A binder for this site must cover exposed hydrophobic side chains on a largely helical surface while accommodating the charged residues around them. The target is a DUF2007 domain-containing protein from the Chryseobacterium group, and the binder is a nanobody. Every structure and change in binding described here is a computational prediction, not an experimental observation.

The target sequence is: MELITLRIFNTEIEAEMLKIFLETNGVEAFVFGNILANTYNLFNTTSGGVQLKVSENDFEKANELMTEFYNKDNQ

The starting nanobody is: QLQLVESGGGLVQAGGSLRLSCTASGSTFGMGWFRQGPGKEREFVAYIRWISGSTYYADSVKGRFTISRDNAKNTLYLQMNSLKSEDTAVYYCAAVSLGPLSYFVWGKGTRVTVSS

Predicted complex (target, then binder):
């Protein structure tokens, strides 16, 4: 079972909020790269650094939920 | 079970100020604000962890918006200063419940229109 990157964020809190939304809807999610968050804040880099990952088996459902999360009124 | 009631939206001129409120019906780990402008995706604005008081802001609002809480009233606030036309949006309150299992809840939204 492989973990696939669903979305890359500039901040840990943004990743956490989507993670909790996914878990609310039955999709387990994992945040990676938060170790670099202070370094990225200092340098303000464009590499993102905070990745939210899901299992490949959940990827399609996770994408649907992510679209709902960001486009509630436009779906 | 957790319900969020938002208020404080309205019409305001550019450069002006507005304060949004959101009252939660129960305990939360944290609460925050998202917004959705015309033709745009909903975007993060600000968040506060309830117990620690740690705050987080999107770059676009840092220095202009202040998130705060009143623990006694179980109420979240967003003080919006130096408003710009690009701040025009429906503002949604969001919360993470405090209970046996955490879950995410959205409010219904309150409209803010910034006129030039």

Numbering is sequential along each chain and follows no antibody scheme. At the start, the binder rests against the target helix that carries I13, M17, I20 and T24, and against the stretch from target F69 to K72. Each mutant is made from, and compared with, the best design so far, called the incumbent.

The first mutant carries S102R, at a binder serine that only grazes target T24. It scores far above the starting design and becomes the incumbent. The arginine forms a salt bridge with target E16 and lies against I20. Elsewhere, binder Y92 meets target K72, while binder E41 and F44 lose touch with target N71 and M17, respectively. Arginine probably suits this spot because its long aliphatic stem can cross a hydrophobic surface and deliver a positive charge to an acidic neighbor.

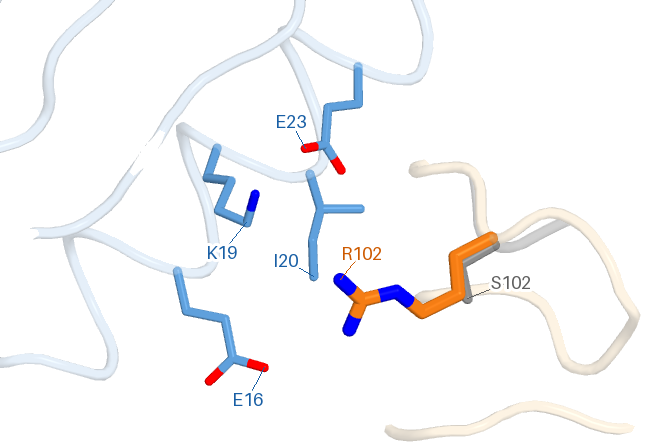
S102R is shown with target E16, K19, I20 and E23, with the old side chain in gray, the new one in orange and target residues in blue. Dashes in these pictures mark polar contacts in a single prediction; the text follows the consensus of the predictions, so the two can differ.

Y56V replaces a binder tyrosine that rests on target I13. Computed binding goes down, and the tyrosine stays. Valine still touches I13 and also reaches target T11, but binder R102 and F104 lose contact with target I20, and binder R42 loses a hydrogen bond to the backbone of target F69. A small branched side chain may seat the binder differently than a broad ring does.

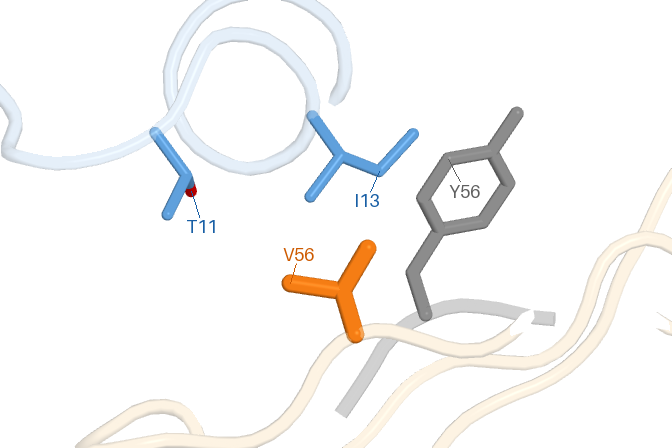
Y56V is shown beside target T11 and I13.

Binder Y47 lies across target I13 and M17, and Y47R exchanges it for arginine. The calculation strongly disfavors this mutant, which is set aside. No reliable bound arrangement emerges, so its contacts cannot be described. A plausible cause is the cost of placing a charge where a ring covered two nonpolar side chains.

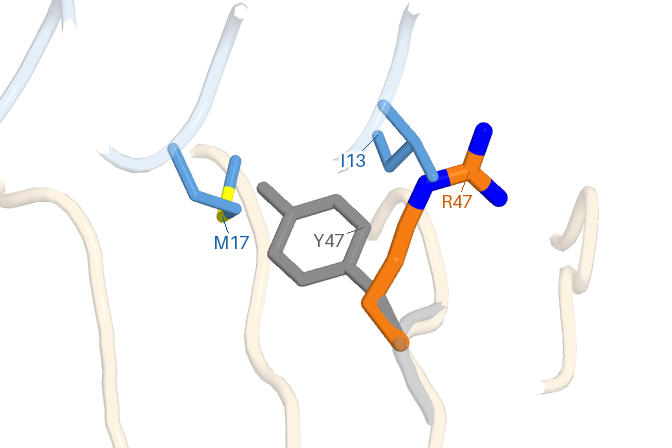
Y47R is laid onto the incumbent's pose, near target I13 and M17.

Y56P puts proline in place of the tyrosine that contacts target I13. Predicted binding is greatly reduced, and the incumbent stands. Proline also touches I13, so the contacts alone do not explain the drop. It may offer too little surface, and its ring may constrain the backbone unfavorably.

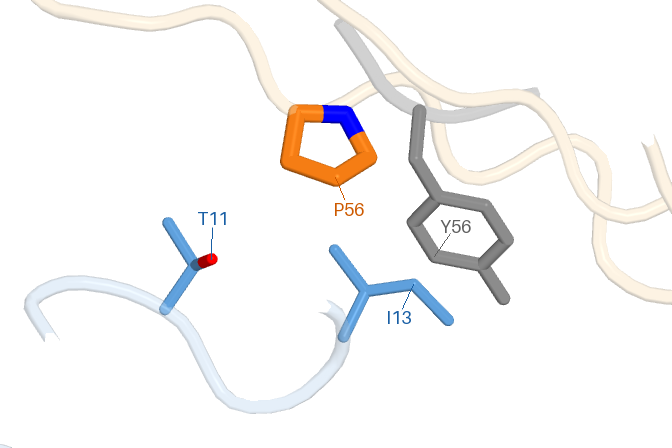
Y56P appears with target T11 and I13.

V96Y enlarges a binder valine that sits against target I20. The mutant scores below the incumbent and is not kept. Tyrosine reaches both M17 and I20 of the target, binder L98 gains contact with I20, and binder R102 pairs with target E23. However, R102 leaves I20, and target T24 loses both its contact with binder Y103 and its hydrogen bond from the F104 backbone. The added bulk seems to win contacts by displacing its neighbors.

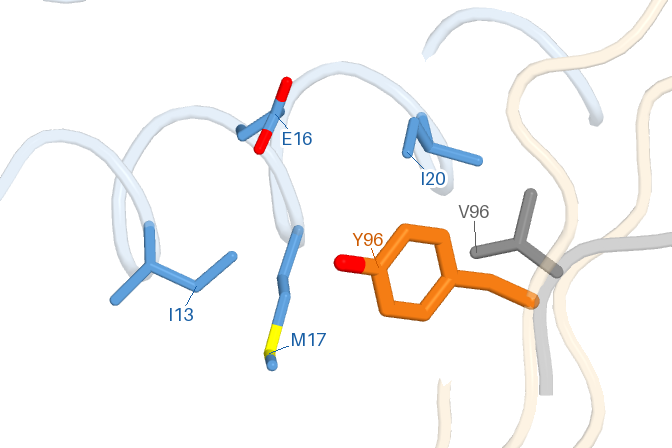
V96Y is drawn among target I13, E16, M17 and I20.

S97A removes the hydroxyl from a binder serine that has no persistent contact with the target. Computed binding goes up, and the replacement joins S102R in the incumbent. Alanine makes no lasting contact either, so the interface offers no direct explanation. An effect on the conformation of the loop that follows is possible.

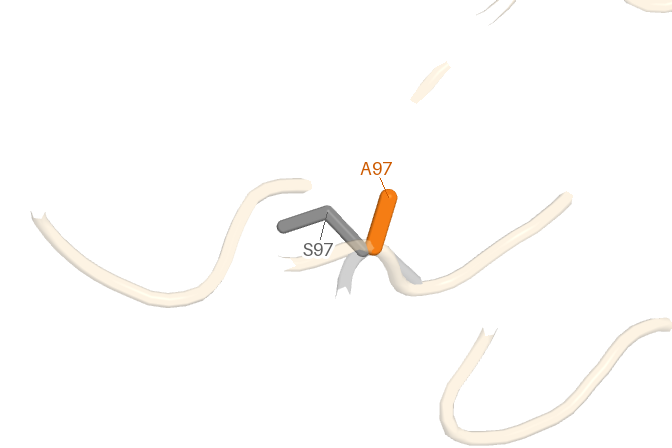
S97A is shown with no target residue near enough to draw.

T28V swaps a hydroxyl for a methyl group at a binder threonine that likewise lacks a stable target contact. It is favored by the calculation, making the incumbent T28V+S97A+S102R. The valine gains no regular partner on the target, and the contacts leave the improvement unexplained.

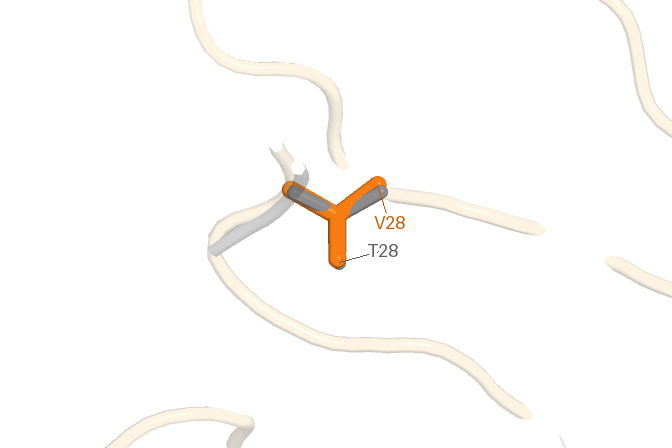
T28V is shown with no target residue in drawing range.

F104H alters a binder phenylalanine that nestles among target M17, I20, F21 and F69 while its backbone hydrogen-bonds to T24. Predicted binding falls sharply, and phenylalanine is retained. The complex cannot be placed with confidence. Histidine is smaller and more polar, and probably fills this hydrophobic hollow poorly while costing more to strip of water.

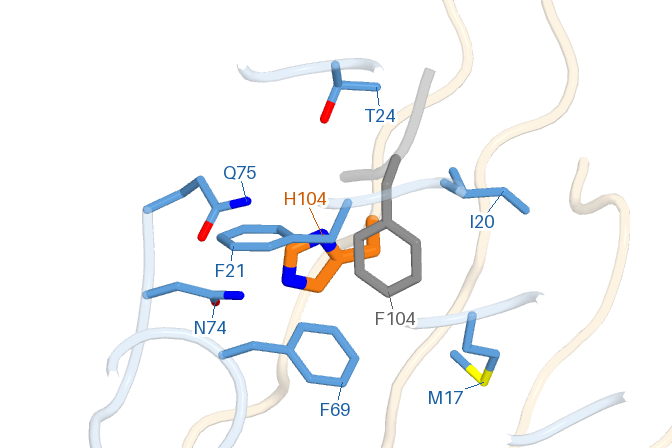
F104H is shown with target residues including M17, I20, F21, T24 and F69.

Y56R introduces a positive charge where the binder's tyrosine meets target I13. This mutant scores far below the incumbent and is dropped. It yields no trustworthy binding geometry, but a flexible, charged side chain is presumably a poor substitute for a flat ring against isoleucine.

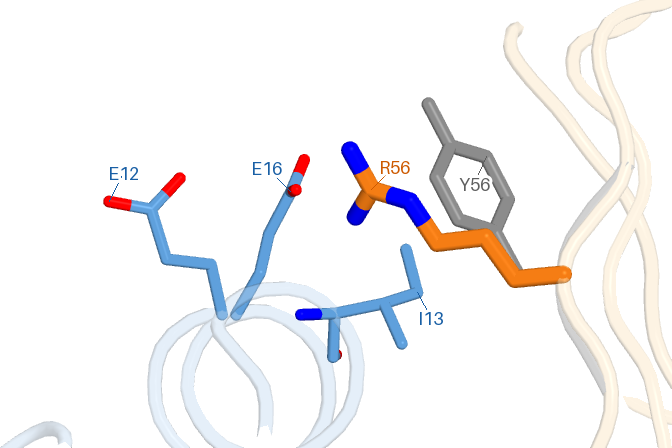
Y56R is superimposed on the incumbent's pose, beside target E12, I13 and E16.

R102M removes the charge from the binder arginine, which in the current incumbent lies on target I20, forms its salt bridge with E23 and sits near the like charge of K19. Computed binding goes down steeply, so arginine remains. Methionine keeps the I20 contact, and binder F44 picks up target M17, but the salt bridge is gone. Hydrophobic contact alone appears insufficient here, even with the possible repulsion from K19 relieved.

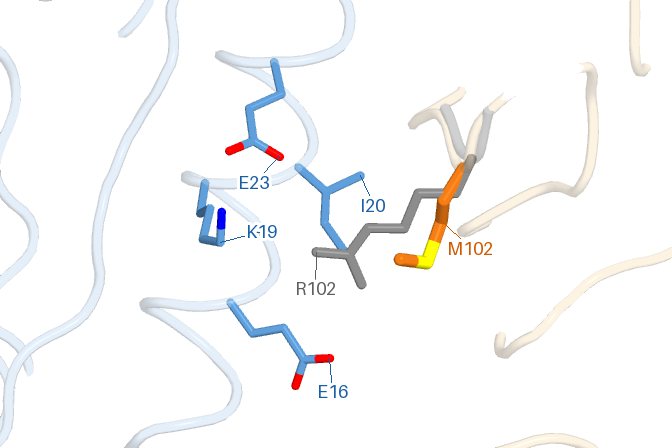
R102M appears with target E16, K19, I20 and E23.

Y103H places a smaller ring where a binder tyrosine leans on target T24. Predicted binding is reduced, and the incumbent is unchanged. Histidine touches the same threonine, so the pattern of contacts does not account for the loss. The larger ring may simply cover it better.

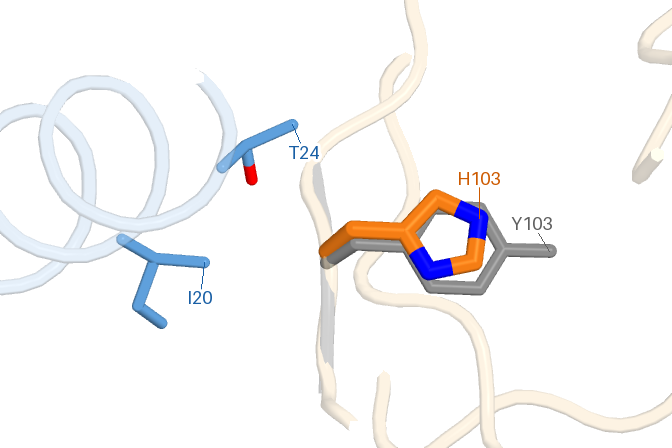
Y103H is drawn next to target I20 and T24.

Y56L substitutes an aliphatic side chain for the binder ring on target I13. It is heavily disfavored by the calculation and is not carried forward. Leucine contacts target T11 and I13, while binder F44 trades I13 for M17 and binder R42 loses its hydrogen bond to the target F69 backbone. As with valine, hydrophobicity without the tyrosine's shape seems inadequate, although the contacts do not show why leucine fares worse.

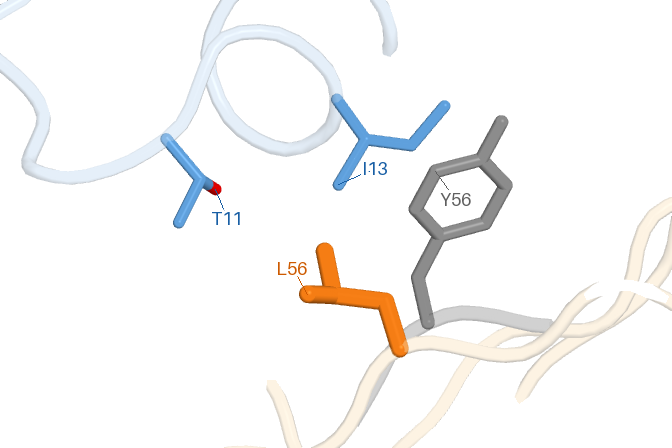
Y56L is shown against target T11 and I13.

R102T shortens the binder side chain that spans target I20 and pairs with E23. The mutant scores far below the incumbent, which keeps its arginine. Threonine only brushes target I20 and T24, much as the original serine brushed T24. It probably lacks both the reach and the charge that this position rewards.

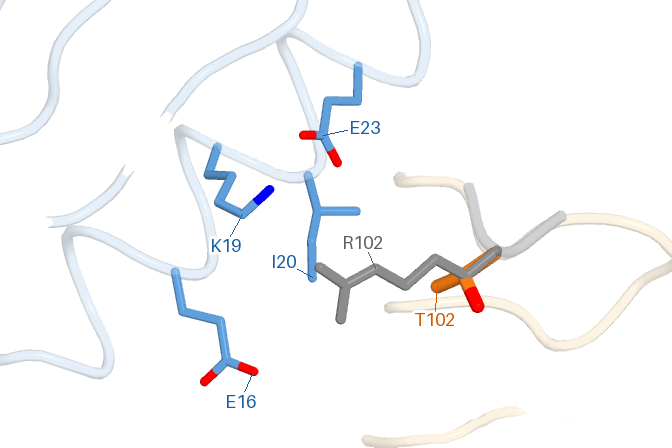
R102T is drawn with target E16, K19, I20 and E23.

R102H sets an imidazole ring in place of the same arginine, with its contacts to target I20 and E23. Predicted binding is much reduced, and the replacement is rejected. Histidine makes only glancing contact with target I20 and T24. Binder Q36 comes to rest on target K72, but binder R42 loses its bond to the F69 backbone. Being shorter and mostly neutral, histidine is unlikely to reproduce the salt bridge.

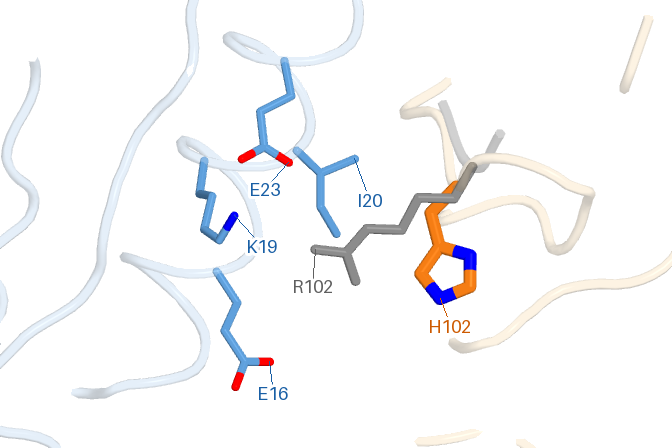
R102H is seen alongside target E16, K19, I20 and E23.

Y56G deletes the binder side chain that covers target I13. Computed binding goes down by a wide margin, and the incumbent holds. Glycine scarcely reaches I13, suggesting that lost packing, perhaps with added backbone flexibility, is responsible.

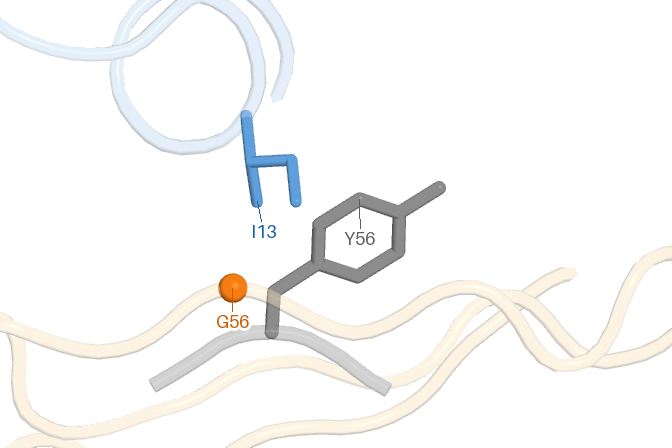
Y56G is shown near target I13.

R102E reverses the charge of the binder residue that touches target I20, pairs with E23 and lies close to K19. The calculation strongly disfavors it, and arginine stays. Glutamate still rests on I20 but forms no salt bridge with K19, and binder Q36 loses a hydrogen bond to the backbone of target K72. The acidic E16 and E23 probably matter more to this position than the lysine does.

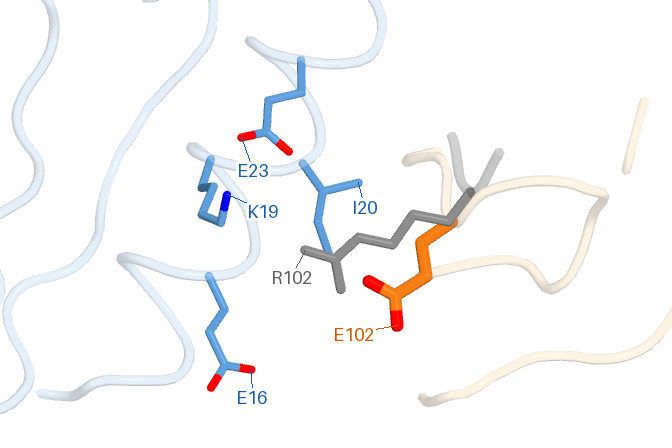
R102E appears among target E16, K19, I20 and E23.

Y56N exchanges the binder tyrosine on target I13 for a small amide. It scores far below the incumbent and is discarded. Asparagine keeps a contact with I13, but its smaller, polar surface is probably a poor match for isoleucine.

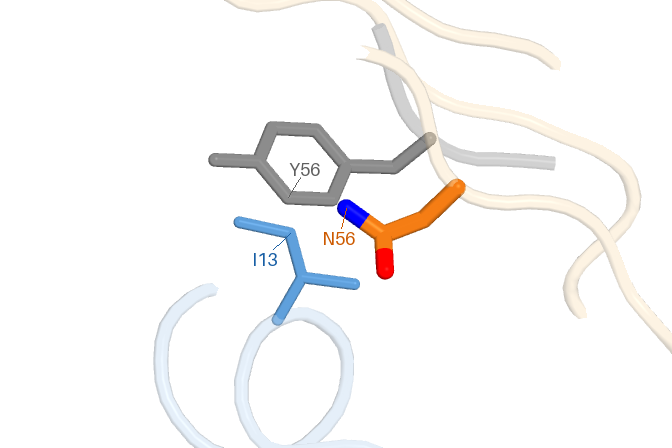
Y56N is drawn beside target I13.

The best design in the series is T28V+S97A+S102R, whose predicted binding is far above that of the start and whose interface is modelled with confidence. Its sequence is: QLQLVESGGGLVQAGGSLRLSCTASGSVFGMGWFRQGPGKEREFVAYIRWISGSTYYADSVKGRFTISRDNAKNTLYLQMNSLKSEDTAVYYCAAVALGPLRYFVWGKGTRVTVSS

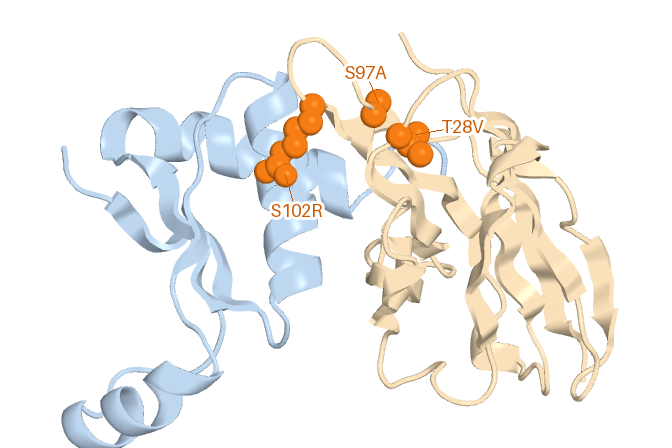
The whole final complex is shown with the target in pale blue, the binder in pale orange and the side chains of T28V+S97A+S102R as orange spheres.

The predictions favor a binder that covers the target's hydrophobic strip with aromatic side chains: F104 among target M17, I20, F21 and F69, Y47 over I13 and M17, Y56 on I13, and Y103 on T24. At binder position 102 they favor arginine, which can both lie on target I20 and reach E16 or E23. Compact valine is preferred to tyrosine at 96, and alanine at 97 and valine at 28 help without steady target contact. The modelled interface also includes binder F34 and W106 on target F69, binder F44 on target I13 and E14, a salt bridge from binder R49 to target E16, and hydrogen bonds from binder R42 to the target backbone at E68 to Y70, although none of these positions is varied.

The calculations argue against arginine at binder position 47, histidine at 103 or 104, and neutral or acidic residues at 102. At 56, every alternative tried scores below tyrosine, including those that still touch target I13, so preserving a contact is not enough to preserve predicted binding.